# Reading the interface of a minibinder for fission yeast Tum1

The target is Tum1, a probable 3-mercaptopyruvate sulfurtransferase from Schizosaccharomyces pombe.

Target sequence: MFSVGKKISFILPIKGVLQKLKDNAQKTVLLDATWYLPTDTKNGKKEYLESRLPGAQYFDIDEAKDHKNPLPHMLPPADEFASYVGKLGIDRNTNVIIYDRKGFFSSPRVFWTFKVFGHEHVFLFPNAFNAWKTEGLELETGEPRTPKPVVYEGAKLNKDLVASFDDIVKVIESPDAAGVHIVDARAHERFLGNVPESRPGLASGHIPTSINIPFTETTAAGITAPKPEEDLEKVFSSHGLTDKSVPIITSCGSGVTASVLFAALKECGFKDVRVYDESWSGYGKRANEDSSLLATGP

Starting binder, 80 residues: DKYVRIRISGVDPELLRKFAERVQLIAELYGVKVEIYVDGDTIEITLRGLSEDTAEWLILELRFLAYELGIKVEVEFRKE

The two are predicted to dock like this:
């Protein structure tokens, strides 16, 4: 008899994407957020210029960042975020649908970035190219479309979605009183401290009290989409994450794969999830200088 | 028939085992077949049953894994 409020998913199947693209009441912009590891020979911007979903704009994670911070991929200032997305034709009321060519790798980072600056009409489209081709739809080639710039108003950093180094320190100094789970999205051998970090000056290991959920545990095999919600819940519960009201901070190397966990946790209804934007790139330097900040092993 | 081949030699046996186990897991995620051949301190891993696009993604993941584990690998992609 009763209807309980339905969960609204921000992860859209192709039917949902097409429905939003056809909606004349609200503007929709597709974002190609493709980003590759520094050791990769591929380049996301170059691939975007060759082909894209029709009308997609490119969101460059390496351009839309804090250029004054030496750490990789740090969030830009709010006014620079607003200017950047405004040049892509995005205002506060624009539906933003984000994809990346790997499927579910760098697009969650851009999703999180929009959420951090208060943009609520933001969605993820995993496995976008395969879904597009399966639906019989054509890609756009040739010169990308030039959007008309707009003013983006009201971008403001939401502290409830971002963790600082001080937030991490509070958790490790009083883990029971803090009541926060720190979740590390990195590969298991990096977490254990069994392999050296690629960047000089970073300790090998993990944040004390943290648990390791390599982000690939949350993705589907060969598709690079998130696992179905029921399988995601099994992943998280197997790591002791069952109470969806308990605060979670995700971390990784530089904040990209921590955002994959962010999106997966939010899809499962975890209410309080933050990303530690510095991640190991910042923390690992401090832990190299202060062994009380470093744990190794299981 | 297309394949990706990984060749590794002169690596600590425990690290080699960890690499091979992770390659197996990655291959399962991509739905590809794995063949492993060992000759002394050299291992050769061949991944088959993949498209050209899948091979590109797979090579990237394998290079990332090798980098994370601090090992050097030779990786090649071939069409037969």
């Amino acid at each position: 008899m009763f209807s309980v409020g339905k969960k609204i998913s921000f992860i859209l199947p192709i039917k949902g994407v097409l429905q939003k693209l056809k909606d004349n009441a609200q503007k929709t912009v597709l974002l190609d957020a493709t980003w590759y590891l520094p050791t990769d020979t591929k380049n996301g911007k170059k691939e975007y210029l060759e082909s894209r979903l029709p009308g997609a704009q490119y969101f460059d994670i390496d351009e839309a960042k804090d250029h004054k911070n030496p750490l990789p991929h740090m969030l830009p200032p709010a006014d620079e975020f607003a200017s950047y997305v405004g040049k892509l034709g995005i205002d506060r009321n624009t539906n933003v649908i984000i994809y990346d060519r790997k499927g579910f790798f760098s697009s969650p980072r851009v999703f999180w970035t929009f959420k951090v600056f208060g943009h609520e009409h933001v969605f993820l489209f995993p496995n976008a190219f395969n879904a597009w081709k399966t639906e019989g739809l054509e890609l756009e080639t040739g010169e990308p479309r030039t959007p008309k710039p707009v003013v983006y108003e009201g971008a403001k950093l939401n502290k409830d979605l971002v963790a600082s180094f001080d937030d991490i320190v509070k958790v490790i100094e009083s883990p029971d009183a803090a009541g926060v789970h720190i979740v590390d999205a990195r590969a298991h051998e990096r977490f254990l401290g069994n392999v050296p970090e690629s960047r000089p000056g970073l300790a090998s290991g993990h944040i004390p009290t943290s648990i390791n959920i390599p982000f690939t545990e949350t993705t589907a095999a060969g598709i690079t989409a998130p696992k179905p919600e029921e399988d995601l819940e099994k992943v998280f519960s197997s790591h002791g994450l069952t109470d969806k009201s308990v605060p979670i901070i995700t971390s990784c190397g530089s904040g990209v794969t921590a955002s994959v966990l962010f999106a997966a946790l939010k899809e499962c209804g975890f209410k309080d999830v933050r990303v530690y934007d510095e991640s190991w790139s910042g923390y690992g330097k401090r832990a190299n200088e202060d062994s009380s900040l470093l744990a190794t092993g299981p | 028939d297309k394949y990706v081949r990984i060749r590794i030699s002169g690596v600590d046996p425990e690290l080699l085992r960890k690499f091979a186990e992770r390659v197996q897991l990655i291959a399962e995620l991509y739905g590809v077949k794995v063949e492993i051949y060992v000759d002394g301190d050299t291992i050769e891993i061949t991944l088959r049953g993949l498209s050209e696009d899948t091979a590109e993604w797979l090579i990237l993941e394998l290079r990332f894994l090798a980098y994370e584990l601090g090992i050097k690998v030779e990786v090649e992609f071939r069409k037969e």

The target site combines nonpolar side chains (Leu37, Pro38, Phe105, Phe215) with basic ones (Lys42, Lys102, Arg186, Arg190) and acidic ones (Asp40, Glu189). It also takes in Thr216 and a loop stretch from Ala220 to Ile223.

Every structure and binding outcome here is a computational prediction rather than an experimental measurement. Each trial makes changes to the incumbent, the best binder so far.

## Trial 1: L29Y, Y30M, F64Y

The starting binder has no reliable placement on the target, so Leu29 and Tyr30 in its first helix and Phe64 in its second have no assignable partners. The variant ranks just as poorly and is dropped. Its placement is also uncertain.

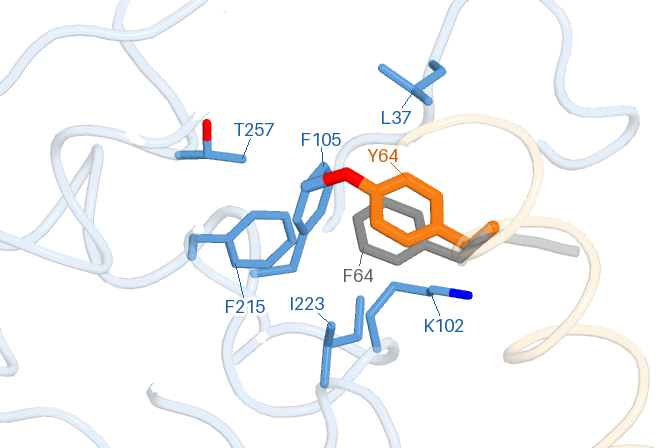
F64Y (old side chain gray, new orange) near target Leu37, Phe105 and Phe215 (blue), with the old binder overlaid on the new pose. The close-ups each come from a single predicted structure, whose polar contacts are dashed; only those that persist from model to model count as bonds in the text.

## Trial 2: R22W, L25R, L29K

In the binder's first helix, an arginine becomes aromatic and two leucines become basic; none has known contacts. The calculation finds nothing to choose between the designs. Neither docks convincingly, and the start remains the incumbent.

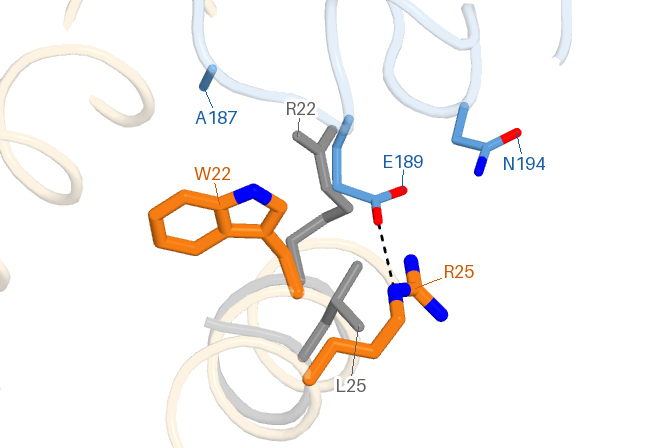
R22W and L25R near target Ala187, Glu189 and Asn194, with the old binder overlaid on the new pose.

## Trial 3: K18R, L29F, W57R

Binder Lys18, Leu29 and Trp57, likewise without established partners, are replaced together. The ranking stays equally low, and the changes are discarded. There is still no dependable interface to interpret.

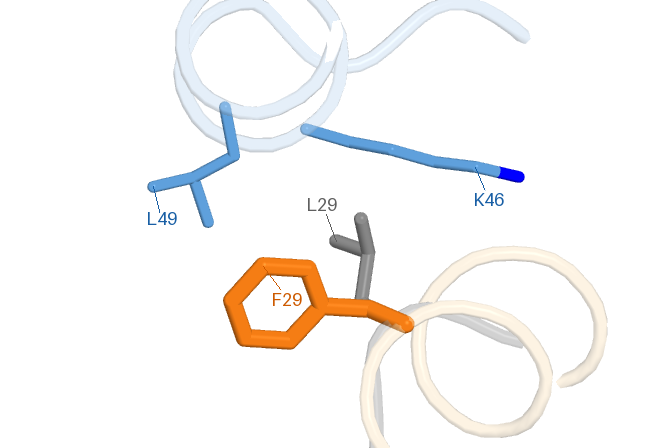
L29F near target Lys46 and Leu49, with the old binder overlaid on the new pose.

## Trial 4: R22E, L25R, L29K, L60F

L25R and L29K return, joined by a glutamate at binder position 22 and a phenylalanine at 60, in the second helix. The old residues have no defined contacts. This combination ranks higher and becomes the incumbent. Its docking remains uncertain, so contacts cannot explain the gain.

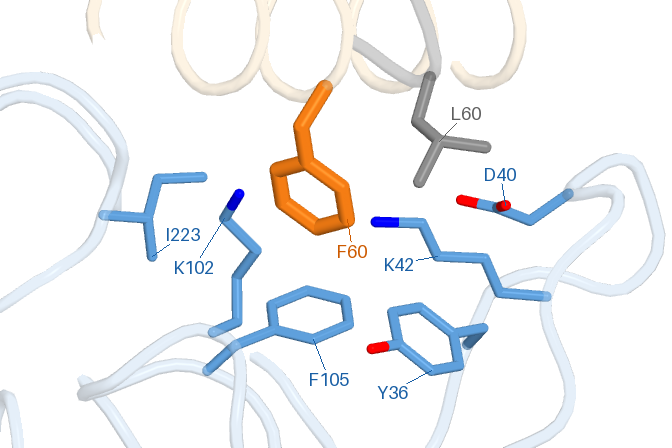
L60F with target Tyr36, Lys102, Phe105 and Ile223.

## Trial 5: F60L

Binder Phe60, whose partners are unresolved, alone reverts to leucine. The reversal is predicted to weaken binding, so Phe60 stays. Neither design is reliably placed, but a broad aromatic ring may offer packing that the smaller leucine cannot.

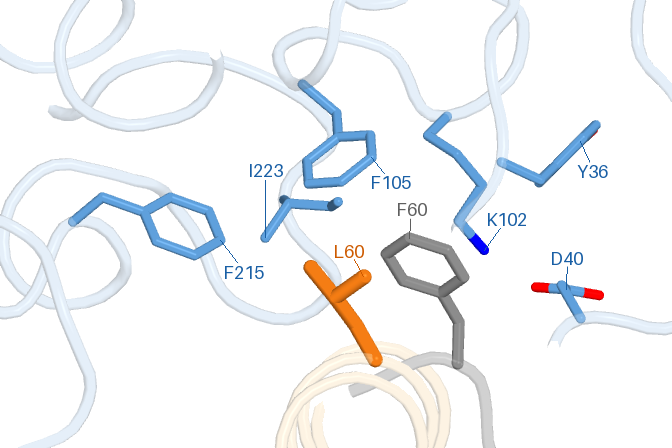
F60L with target Tyr36, Lys102, Phe105 and Phe215.

## Trial 6: F60L, L69M

The same reversal comes with a flexible methionine in place of binder Leu69, which also lacks defined contacts. The pair is disfavored by the calculation and set aside. Placement stays unclear, though losing Phe60 could be explanation enough.

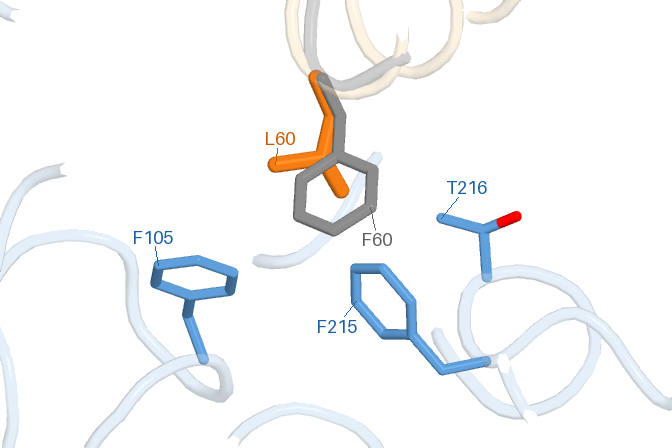
F60L near target Phe105, Phe215 and Thr216, with the old binder overlaid on the new pose.

## Trial 7: L15F, F60L

The binder gains a phenylalanine at 15, in its first helix, and gives up the one at 60; neither old residue has settled partners. The design ranks lower, leaving the incumbent in place. Docking is again unresolved, but a ring at 15 apparently cannot stand in for one at 60.

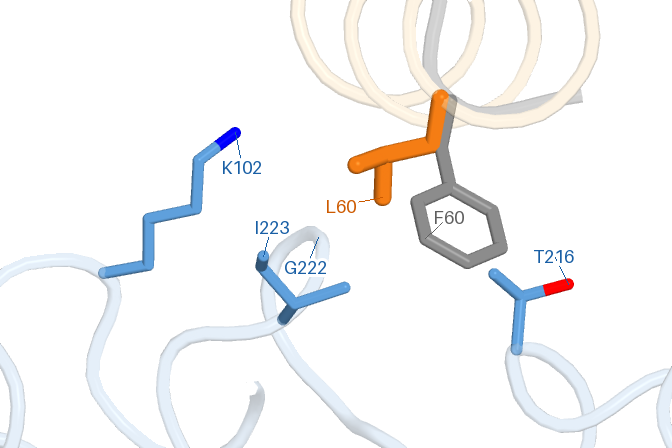
F60L near target Lys102, Thr216 and Ile223, with the old binder overlaid on the new pose.

## Trial 8: T54E

Thr54, early in the binder's second helix and without assignable contacts, becomes glutamate. This single change is predicted to strengthen binding greatly and is carried forward.

The binder now has a credible placement, yet Glu54 makes no persistent contact with the target. The effect may be indirect: threonine branches at its beta carbon and fits helices poorly, whereas glutamate fits them well.

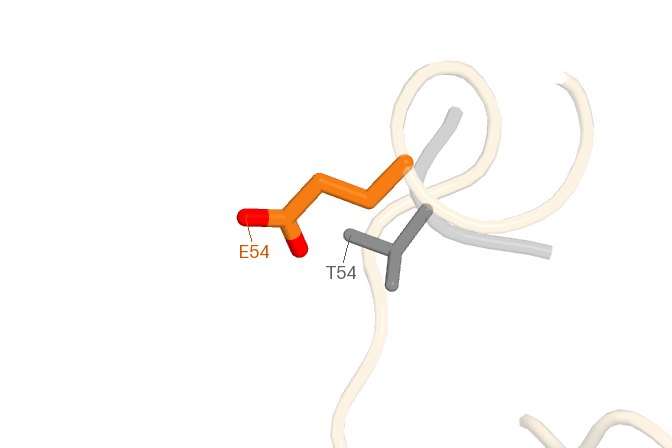
T54E, with no target residue close enough to draw.

## Trial 9: Q24I, E54T, F64W

Binder Gln24 and Glu54 have no lasting target partners, while Phe64 rests against target Leu37, Phe105, Phe215 and Thr257. With all three replaced, the design ranks far lower and is rejected. The reliable placement disappears. Trial 8 makes the restored threonine the leading suspect, although the other changes are not tested separately.

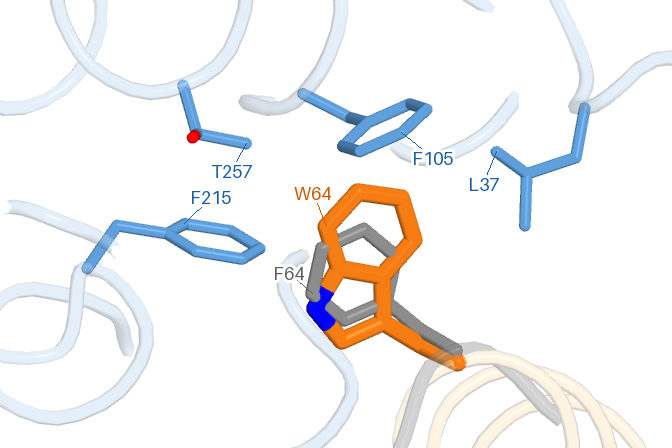
F64W with target Leu37, Phe105, Phe215 and Thr257.

## Trial 10: E22Y, K29R, E54T

Of these three binder residues, only Lys29 consistently meets the target, at Ala221. The variant probably ranks lower, and the incumbent stands.

Binder Tyr22 gains a hydrogen bond to target Glu189, but Arg29 only grazes Ala221, and binder Glu61 stops packing against target Gly222. Thr54, still without a partner, may again burden the helix, although the binder keeps a defined placement this time.

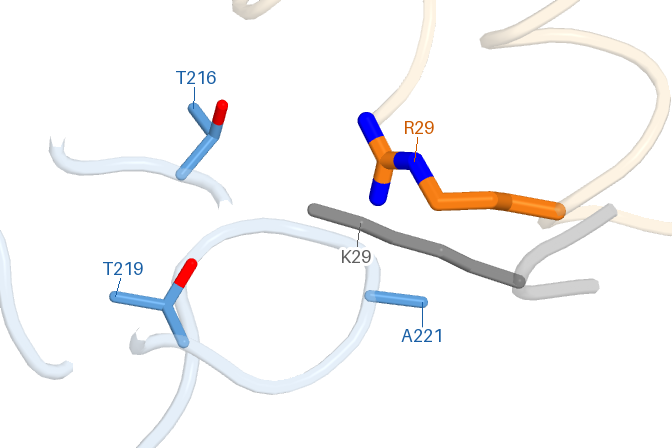
K29R with target Thr216, Thr219 and Ala221.

## Trial 11: Q24I, E54L, E61Y, F64W

Binder Glu61 lies against target Gly222 and Ile223 and hydrogen bonds to the Gly222 backbone. Binder Phe64 occupies the patch around target Leu37 and Phe215, while Gln24 and Glu54 lack regular contacts. The four changes are strongly favored by the calculation, and all enter the incumbent.

The binder shifts on the target. Its Trp64 keeps Leu37 and Phe215 and reaches target Arg186, Ala187 and Thr216. Tyr61 also settles on Thr216, Leu54 brushes Gly222, and Ile24 has no stable partner. Binder Trp57 moves from target Thr224 to Ala221, binder Glu68 meets Arg186, and binder Tyr30 loses its hydrogen bond to the Gly222 backbone.

The larger rings plausibly cover the site better, while leucine, like glutamate, suits a helix. No single change can take the credit, and Q24I and F64W also appear in the disfavored trial 9.

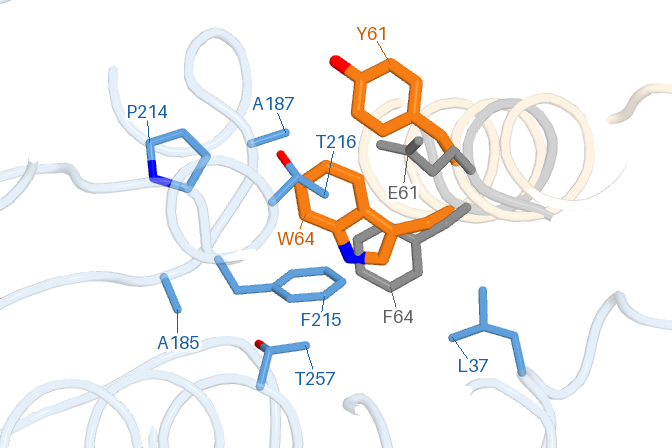
F64W and E61Y with target Leu37, Ala187, Phe215 and Thr216.

## Trial 12: G40N

Gly40 sits in a binder loop with no sustained target contact. Replacing it leaves the ranking about level, so glycine is retained. Asn40 finds no partner either. Elsewhere, binder Leu15 gains target Glu189, while binder Glu68 and Leu69 lose target Arg186 and Val195 respectively, shifts that may offset one another.

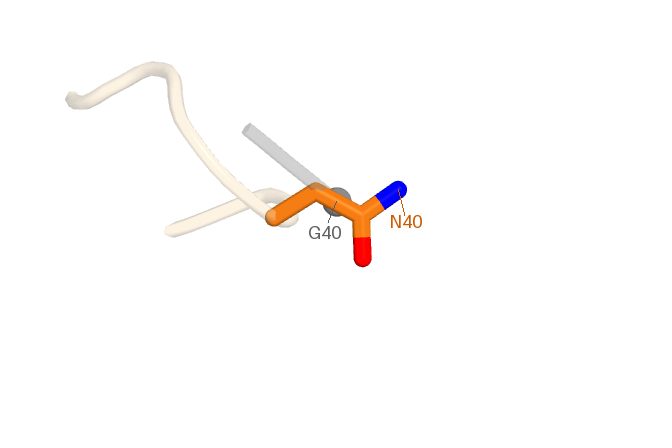
G40N, with no target residue near enough to show.

## Trial 13: E22L, L54T

Binder Glu22 has no regular partner, and Leu54 lightly touches target Gly222. The pair of changes is predicted to weaken binding and is not kept.

Neither new residue engages the target, and binder Trp57 loses contact with Gly222. Every return to Thr54 fits the idea of a less stable helix, though each comes with other changes.

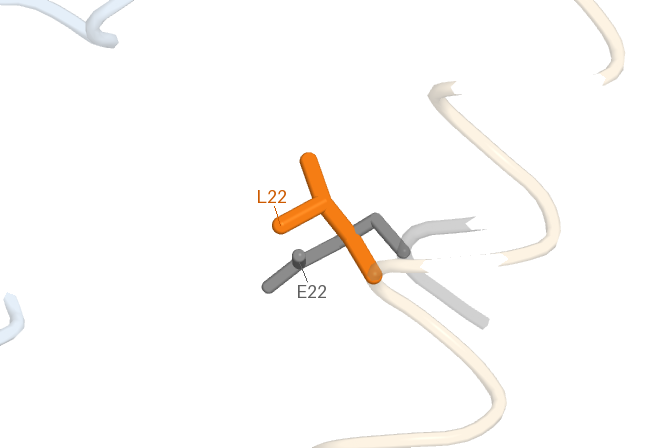
E22L, with no target residue within drawing range.

## Trial 14: D12N

Asp12, a binder loop residue without steady contacts, becomes its neutral counterpart, asparagine. The calculation favors the change, giving a new incumbent.

Asn12 skims target Asn194, binder Leu15 gains contact with target Glu189, and binder Leu69 loses target Val195. Removing a negative charge may ease the approach to the acidic Glu189.

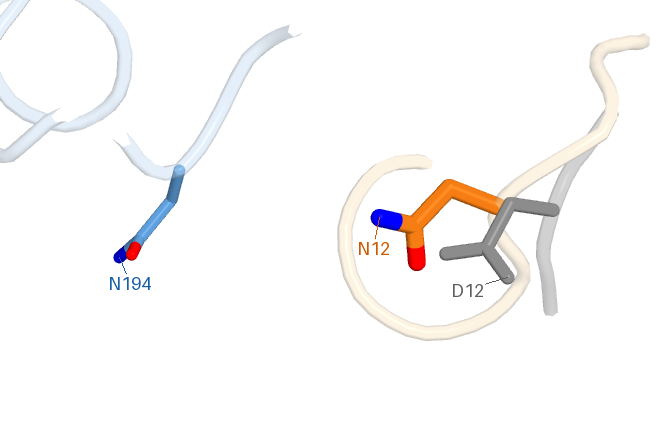
D12N with target Asn194.

## Trial 15: D39E, L69M

Asp39, on the binder's second strand, has no target partner, whereas Leu69 leans on target Glu189. Predicted binding is essentially unchanged, and neither change is adopted.

Glu39 stays unengaged, and Met69 makes only glancing contact with target Glu189 and Val195. Binder Tyr30 and Phe60 gain interactions while Trp64 and Tyr67 lose some, which suggests a roughly even trade.

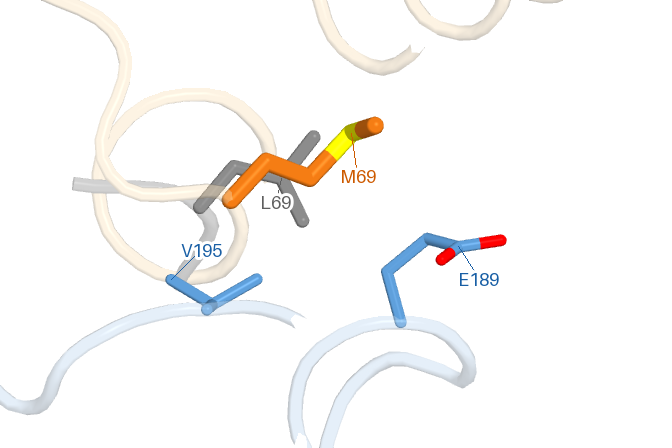
L69M with target Glu189 and Val195.

## Trial 16: K2V, E44T, D53Y

Binder Lys2, in a loop, and Glu44, on the third strand, have no lasting contacts; Asp53, in the second helix, just reaches target Asn130 and Gly222. The variant is strongly disfavored by the calculation and discarded.

Tyr53 nevertheless presses against target Asn130, Gly222 and Ile223, and hydrogen bonds to Asn127 and the Thr224 backbone. Binder Tyr30 and Trp57 also gain hydrogen bonds. These contacts do not explain the loss. Removing three charged residues might disturb the binder's own fold, but the cause is not isolated.

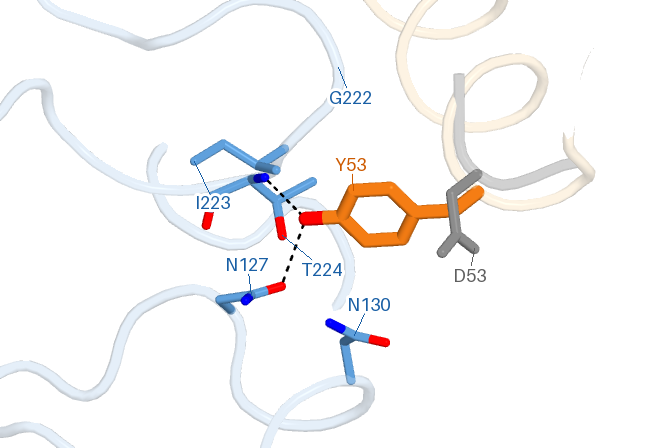
D53Y with target Asn127, Asn130, Gly222, Ile223 and Thr224.

## Trial 17: D39E

Binder Asp39, which has no consistent target contact, is lengthened by one methylene group, this time alone. The design ranks about the same, and the incumbent is kept. Glu39 preserves the charge and remains unengaged, which probably explains the level result. Elsewhere, binder Arg63 gains target Asp40 and binder Glu68 loses target Arg186.

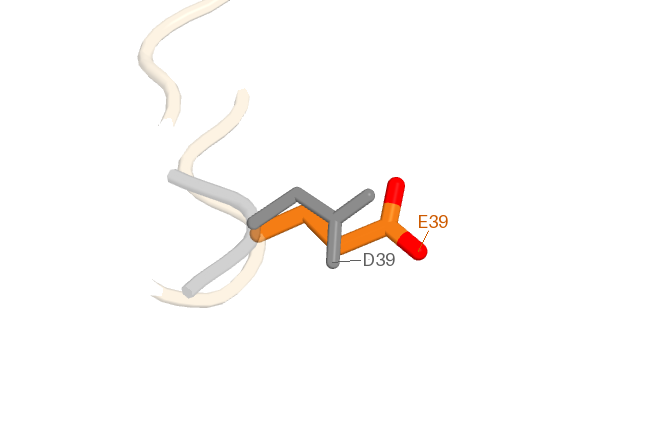
D39E, with no target residue close enough to include.

## The resulting design

The best design comes from trial 14. It ranks far above the start, has a confidently predicted interface, and carries D12N, R22E, Q24I, L25R, L29K, T54L, L60F, E61Y and F64W.

Final sequence: DKYVRIRISGVNPELLRKFAEEVIRIAEKYGVKVEIYVDGDTIEITLRGLSEDLAEWLIFYLRWLAYELGIKVEVEFRKE

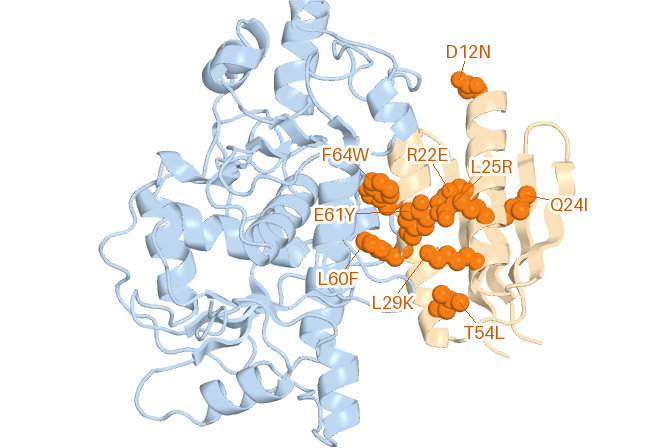
The whole final complex, with the target pale blue, the binder pale orange and side chains that differ from the start as orange spheres.

## What this target wants from a binder

The predictions favor an aromatic face on the binder's second helix. Phe60 lies on target Lys102 and Phe105, and is preferred to leucine in a direct comparison. Trp64 spans target Leu37, Arg186, Ala187, Phe215 and Thr216, with Tyr61 also on Thr216; these two are supported only as part of a group of changes. Binder Trp57 covers target Ala221 and Gly222, and binder Tyr67 covers target Leu37 to Thr39.

Around these rings, the favored model pairs opposite charges: binder Lys18 with target Glu189, binder Glu56 with target Lys42, and binder Glu68 with target Arg190. Glu68 also hydrogen bonds to the backbone of target Ala187, and binder Leu15, Tyr30 and Leu69 add packing. All of these binder residues are inherited from the start, and none is tested alone.

Positions with little contact matter too. The calculation prefers neutral asparagine to aspartate at 12, and a helix-friendly residue such as glutamate or leucine at 54, while the changes tried at 39 and 40 make little difference. The predictions argue against threonine at 54, leucine at 60, and the combination of K2V, E44T and D53Y, despite the extra contacts it brings.